# Editing a nanobody against an exo-alpha-sialidase

This site on the exo-alpha-sialidase of Calorimonas adulescens poses a mixed chemical problem. Its strands display aliphatic and aromatic side chains, while nearby loops offer tryptophans, charges and exposed backbone. A binder must cover the greasy surface without leaving polar groups buried and unpaired.

Target sequence, possibly one domain of the enzyme: MEERPGQLWSDVKGNINQVYSRVLTGIGFANDKIGFLCFRYESADFTPAICRTQDGWITWKKVSITLPSKFDGYGITPLSPAFDGLHDTLPLLLYREDGTNFIIYLTSNDYGKTWTYDETSQSS

Starting nanobody: QVQLQESGGGLVQAGGSLRLSCAASEHTGNTIALGWFRQAPGKEREFVAAIAVFIGRTYYADSVKGRFTISRDNAKRTQYLQMSSLKPEDTAVYYCAANELPLSIISAEDYNYWGQGTQVTVSS

The predicted pose of the binder on its target:
Amino acid sequence: MEERPGQLWSDVKGNINQVYSRVLTGIGFANDKIGFLCFRYESADFTPAICRTQDGWITWKKVSITLPSKFDGYGITPLSPAFDGLHDTLPLLLYREDGTNFIIYLTSNDYGKTWTYDETSQSS
Amino acid sequence: QVQLQESGGGLVQAGGSLRLSCAASEHTGNTIALGWFRQAPGKEREFVAAIAVFIGRTYYADSVKGRFTISRDNAKRTQYLQMSSLKPEDTAVYYCAANELPLSIISAEDYNYWGQGTQVTVSS
Repeated sequence: MEERPGQLWSDVKGNINQVYSRVLTGIGFANDKIGFLCFRYESADFTPAICRTQDGWITWKKVSITLPSKFDGYGITPLSPAFDGLHDTLPLLLYREDGTNFIIYLTSNDYGKTWTYDETSQSS
Repeated sequence: QVQLQESGGGLVQAGGSLRLSCAASEHTGNTIALGWFRQAPGKEREFVAAIAVFIGRTYYADSVKGRFTISRDNAKRTQYLQMSSLKPEDTAVYYCAANELPLSIISAEDYNYWGQGTQVTVSS
């Protein structure tokens, strides 16, 4: 005898995952409260997720990124962000079907709420 | 796909102890949180306890803090809820759950895999 509220919850959330295999590709900690989980989806639509918590891993919010148009057409795999208090970085693996792949770095100065691409911040 | 099965429920006198088990059908590679919820007759399902898998941190509802302990054994793909100092108000169907989406770990609607439930009855 059971009439549970939300009996269809897993169906709705499961349906969001039905076509796409989700893969954890990054994890990072700024402190005890702020952290990241990064995912790619195995999908033709290439909908990676960069998820941020600020309440100690209880709740999560997706963070959006915008890249210069020269990176249009690449799949994106977000990796593990690193926080050093001055130069927070988020590596992104960019890839195409022809085998081209390379890493770019985004930076943040607001504890990962926003991430920006700066050509002067790449590898050196 | 994770399938979950609870065991260990039953009838126990107030002040007693009981350990619930939840076995997973496969490895928890994409699992972000493992949780326990309970539902008493005529009430909404409520959060009891959870483990944030990647950091090993545990969380408890205020009503059970200090009396219940959540743990896991990765080799057996099993999580446990050790319940002590049981009260009649702990009487409920207990459900284990797994969350593969970076949403809230204390909200039942954000868990996408559920066990069938096991009855715990605490007599006065």

All structures and outcomes here are model predictions; none comes from an experiment. Numbering is sequential along each chain, without an antibody scheme. Each variant is built on the current lead, the best design so far, and compared with it.

## L34M, N99Q and E100W

Binder Leu34 in CDR1 and Asn99 in CDR3 have no steady target contact, while Glu100 grazes target Arg22. In this model, the edits appear to improve binding, and all three are carried forward.

Met34 and Gln99 make no steady contact either. In a shifted pose, Trp100 packs against target Val19 and Tyr20, and its backbone hydrogen-bonds to Arg22, which binder Asn30 also engages. The indole plausibly suits this nonpolar patch, but its contribution is not isolated.

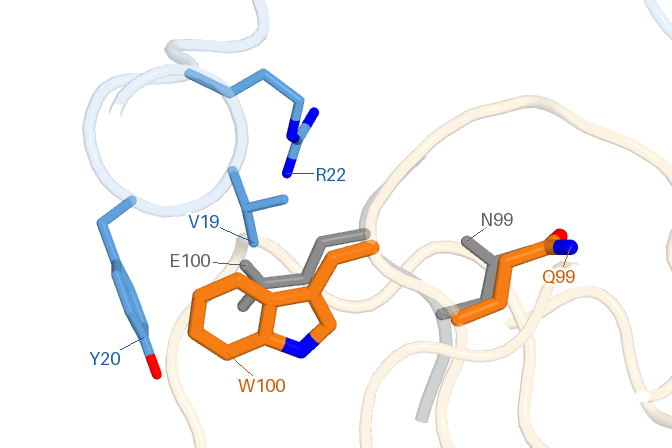
E100W and N99Q near target Val19, Tyr20 and Arg22, with old side chains gray, new ones orange and target residues blue. Dashes in these pictures mark polar contacts in a single prediction; only those that persist from model to model count as bonds in the text.

## N30I, I55V and P102I

Binder Asn30 hydrogen-bonds to target Arg22, Ile55 in CDR2 rests on Phe29 and Trp57, and Pro102 in CDR3 sits against Phe39, Cys51 and Trp60. The combination is predicted to be strongly unfavorable for binding.

No reliable pose emerges. Losing an amide or the loop-stiffening proline could be responsible.

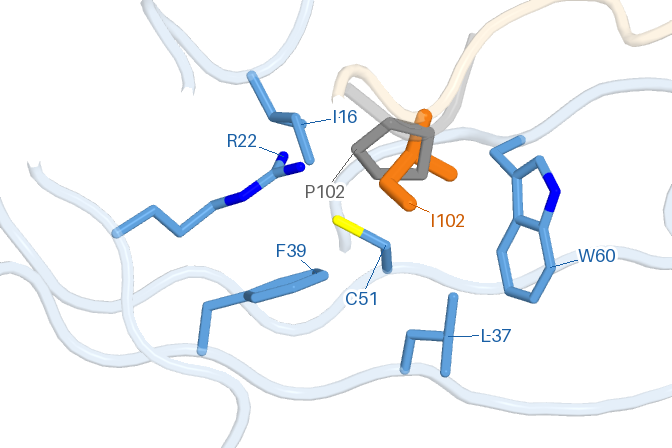
P102I beside target Leu37, Phe39, Cys51 and Trp60.

## I55P

Binder Ile55 covers target Phe29 and Trp57. Compared with the current lead, I55P produces roughly equivalent predicted binding and is not adopted.

Pro55 has no steady contact, and binder Asn30 releases target Arg22. However, the shifted binder brings Ile32 and Ala33 onto target Trp57, which may compensate.

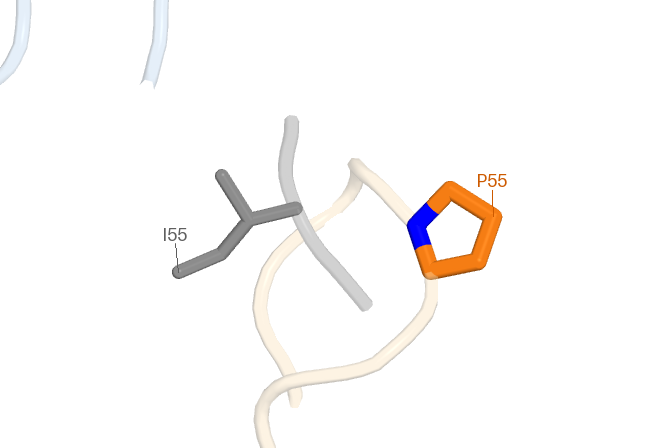
I55P, with the old binder laid onto the new pose and no target residue close enough to draw.

## M34L, W100E and N112D

Binder Met34 has no steady contact, Trp100 covers target Val19 and Tyr20, and Asn112 in CDR3 hydrogen-bonds through its backbone to Ser10. In this model, the edits leave binding about the same, so the lead stands.

Glu100 retains the backbone bond to target Arg22, while Leu34 and Asp112 lack steady contacts. Binder Leu103 gains a backbone bond with target Trp60 as the pose moves. Trp100 therefore seems dispensable in this setting.

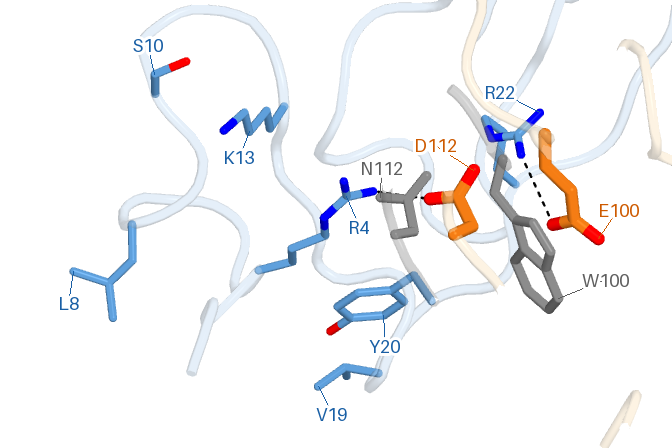
W100E and N112D near target Ser10, Lys13, Val19, Tyr20 and Arg22.

## G29M, I106R and D110N

Binder Gly29 in CDR1 brushes target Arg22. In CDR3, Ile106 packs against target Ile58 and Asp110 lightly touches Lys13. These edits are computed to be highly unfavorable for binding.

The model cannot place this variant confidently. A charged arginine may suit target Ile58 poorly, although either accompanying edit could contribute.

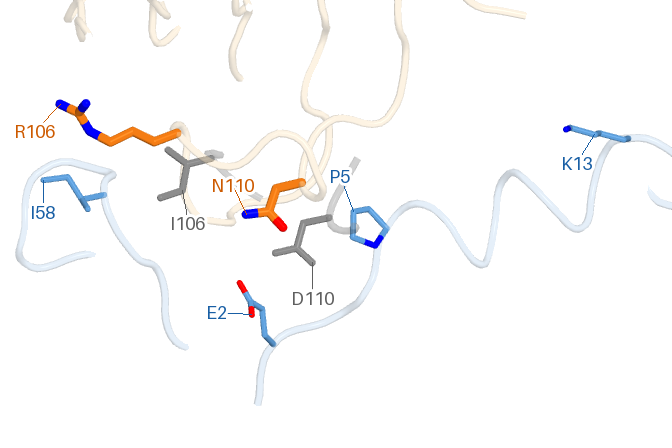
D110N and I106R near target Lys13 and Ile58.

## L103A

Binder Leu103 in CDR3 leans on target Lys13. Against the current lead, L103A produces tighter predicted binding and is kept.

Ala103 hydrogen-bonds through its backbone to target Trp60. Binder Ile32, Ala33 and Ala52 gain packing on target Trp57, while Tyr59 and Ile105 leave Ile58. The smaller side chain probably lets the loop settle differently.

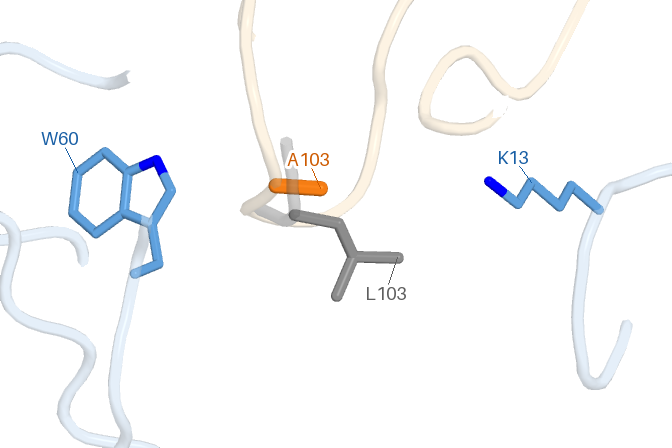
L103A with target Lys13 and Trp60.

## L101F and Y113L

In CDR3, binder Leu101 touches target Gln18, Val19 and Arg22. Tyr113 packs against Val12, Val19 and Tyr20, also hydrogen-bonding to the last. In this model, the pair appears to weaken binding.

Phe101 reaches target Val12 and Gly14 but leaves Arg22, and Leu113 has no steady contact. Losing the tyrosine's broad ring and hydrogen bond may outweigh the new packing.

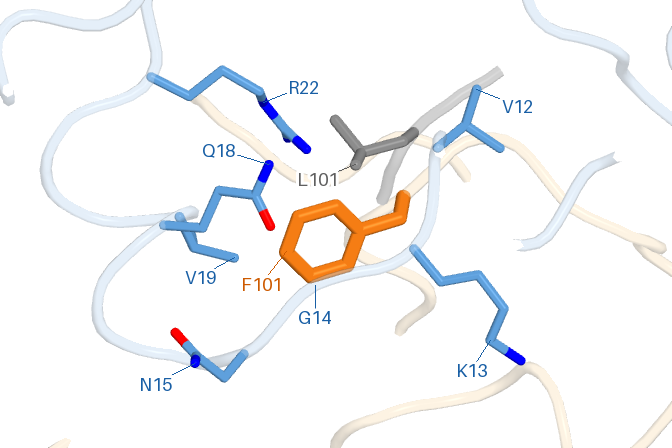
L101F among target Val12, Gly14, Gln18, Val19 and Arg22.

## S104K, I105W and N112W

In CDR3, binder Ser104 and Asn112 hydrogen-bond to the backbone of target Ile58 and Lys13, respectively. Ile105 packs on target Trp57 and pairs with its backbone. The set is predicted to be very unfavorable for binding.

No trustworthy pose results. Three larger side chains may crowd places where the chains approach closely.

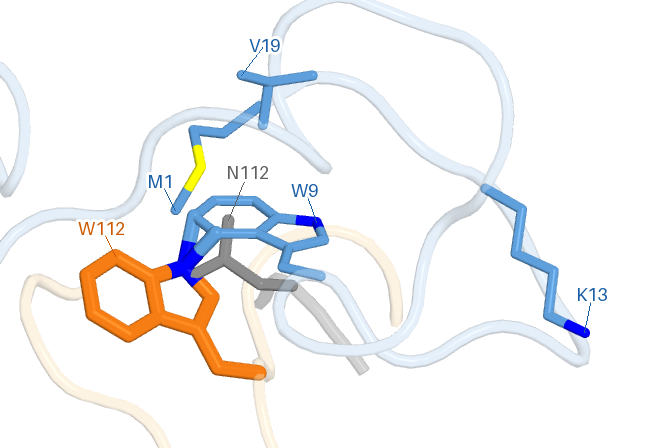
N112W near target Trp9, Lys13 and Val19.

## I55V, W100E and A103V

Binder Ile55 contacts target Phe29 and Trp57, Trp100 covers Val19 and Tyr20, and Ala103 bonds to Trp60. Relative to the current lead, this variant gives looser predicted binding.

Val55 keeps the same partners and Val103 still bonds to target Trp60, but Glu100 only skims Phe39. Since W100E was tolerated in an earlier combination, the cost may depend on this pose or on the valines.

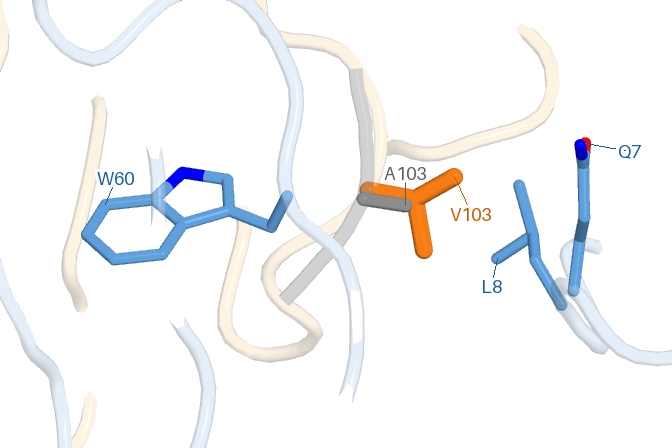
A103V beside target Gln7, Leu8 and Trp60.

## R57H and S104G

Binder Arg57 in CDR2 packs against target Asp32 and hydrogen-bonds to its backbone, while Ser104 bonds to the backbone of Ile58. In this model, the edits appear to make a poorer binder.

His57 still touches target Asp32, and Gly104 grazes Ile58, but both hydrogen bonds disappear. Those losses, or the accompanying shift in pose, could explain the decline.

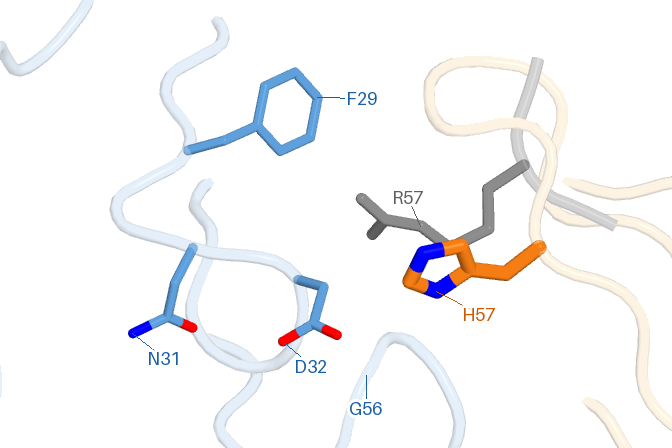
R57H near target Phe29, Asn31, Asp32 and Gly56.

## Y59F

Binder Tyr59 in CDR2 hydrogen-bonds to the backbone of target Gly56 and packs on Trp57. Y59F is predicted to be unfavorable for binding.

Lacking the hydroxyl, Phe59 rests on target Ile58, and binder Ala33 and Gln99 lose contact with target Trp57. The hydroxyl may help position an aromatic ring here, which need not mean every side chain requires that bond.

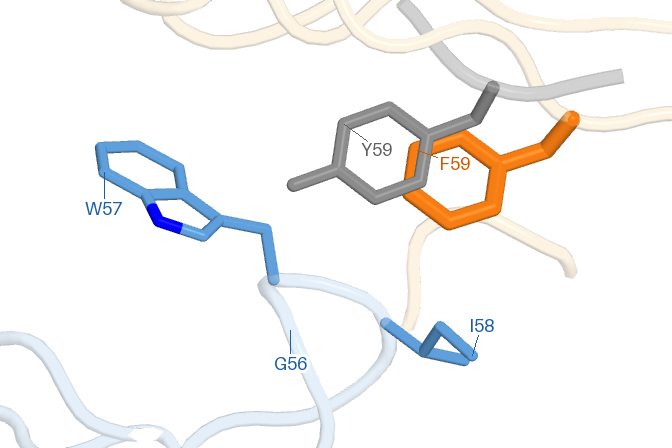
Y59F beside target Gly56, Trp57 and Ile58.

## R57K, P102S and Y113R

Binder Arg57 engages target Asp32, Pro102 nestles among Leu37, Phe39, Cys51 and Trp60, and Tyr113 covers Val12, Val19 and Tyr20. Compared with the current lead, the edits produce much looser predicted binding.

The pose is too uncertain to interpret. Serine and arginine plausibly match these nonpolar patches poorly, though no edit is tested alone.

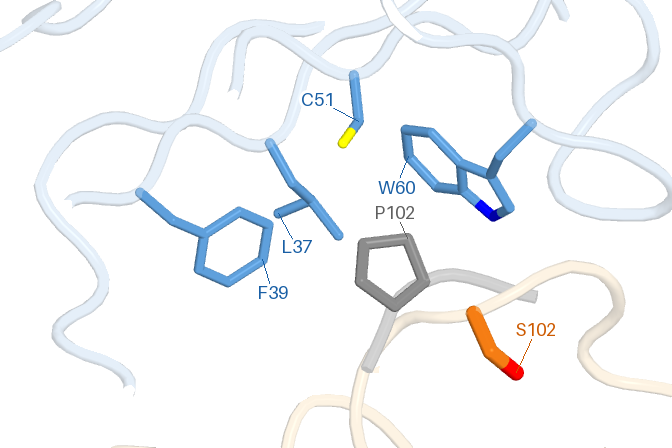
P102S near target Leu37, Phe39, Cys51 and Trp60, with the variant laid onto the earlier design's pose.

## Y59I and I106L

Binder Tyr59 contacts target Gly56 and Trp57, while Ile106 touches Ile58. In this model, the pair appears to strengthen binding, and both edits join the lead.

Ile59 and Leu106 both pack against target Ile58. Binder Phe54 gains target Leu37 and Trp57, and binder Arg57 moves its hydrogen bond from Asp32 to Gly56. Phe59 also reached Ile58, so that contact alone cannot explain the gain. Aliphatic shape or the accompanying leucine may matter.

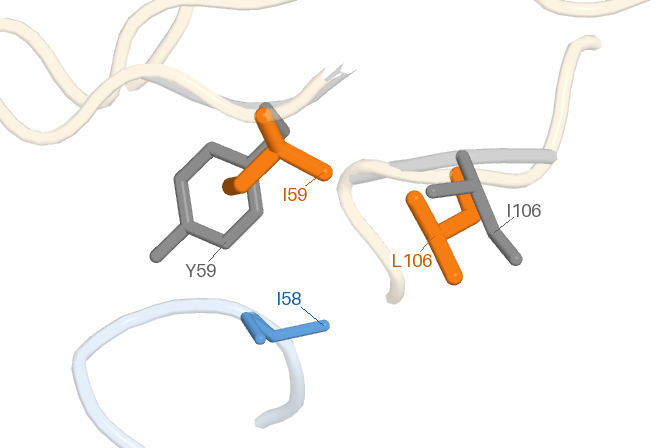
Y59I and I106L around target Ile58, with the old binder laid onto the new pose.

## A52V and Y113V

Binder Ala52 in CDR2 just reaches target Trp57, while Tyr113 lies across Val12, Val19 and Tyr20. The pair is computed to be unfavorable for binding.

Val52 packs on target Trp57, but Val113 only brushes Asp11, Val12 and Tyr20. Valine is probably too short to replace the ring, consistent with the earlier loss of contact by Leu113.

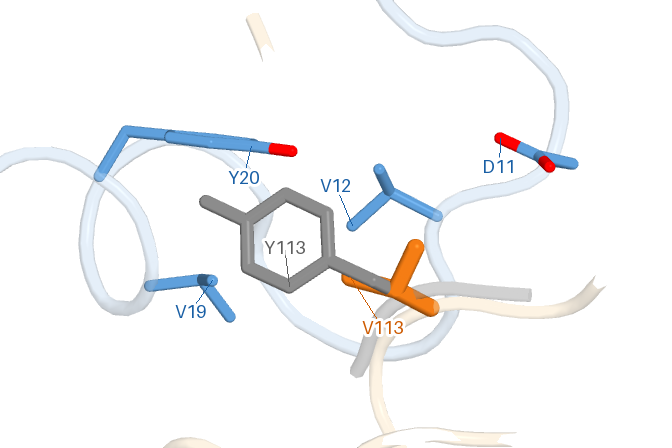
Y113V near target Asp11, Val12, Val19 and Tyr20.

## N30D and F54V

Binder Asn30 engages target Arg22, and Phe54 in CDR2 spans Leu24, Ile27, Leu37 and Trp57. Against the current lead, these edits give far looser predicted binding.

Asp30 keeps the backbone bond to target Arg22, but Val54 reaches only Trp57, and the shift pulls binder Leu101 off Gln18 and Val19. Uncovering the hydrophobic strands is a likely cause, although N30D may contribute.

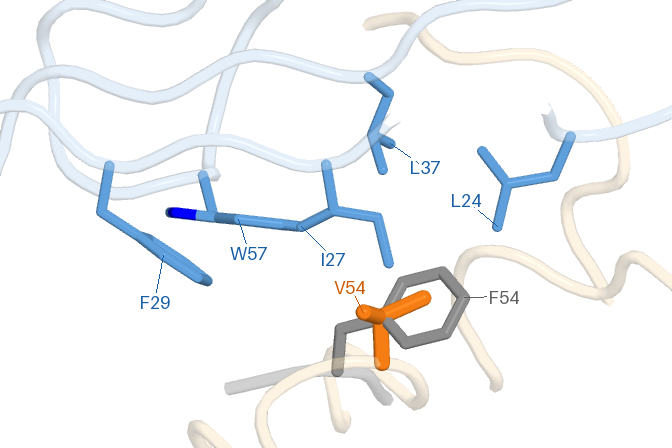
F54V with target Leu24, Ile27, Phe29, Leu37 and Trp57.

## The resulting design

The best design carries L34M, Y59I, N99Q, E100W, L103A and I106L. Its interface is modelled confidently, and it is predicted to bind far better than the starting nanobody.

Final sequence: QVQLQESGGGLVQAGGSLRLSCAASEHTGNTIAMGWFRQAPGKEREFVAAIAVFIGRTIYADSVKGRFTISRDNAKRTQYLQMSSLKPEDTAVYYCAAQWLPASILSAEDYNYWGQGTQVTVSS

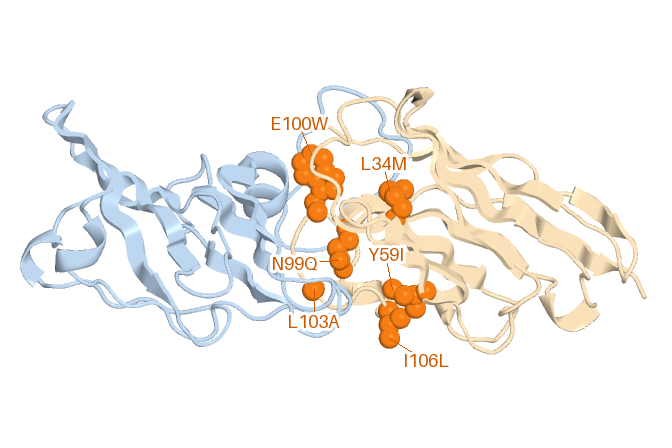
The final complex, with the target pale blue, the binder pale orange and side chains that differ from the start shown as orange spheres.

## What this target asks of a binder

The predictions favor broad nonpolar coverage: binder Phe54 over target Leu24, Ile27, Leu37 and Trp57, Pro102 against Phe39, Cys51 and Trp60, and Tyr113 across Val12, Val19 and Tyr20. Every variant replacing one of these fares worse, though always with other edits present.

Around target Ile58, they favor aliphatic side chains at binder positions 59, 105 and 106, with a small alanine nearby at 103. Binder Asn30, Trp100 and Leu101 surround target Arg22, while Arg57, Ile105 and Asn112 hydrogen-bond to target backbone. Positions 55 and 100 appear more forgiving in some settings.

The predictions argue against shrinking the rings at binder positions 54 and 113, putting polar or charged groups on the greasy patches, and adding bulk where CDR3 meets the target's backbone.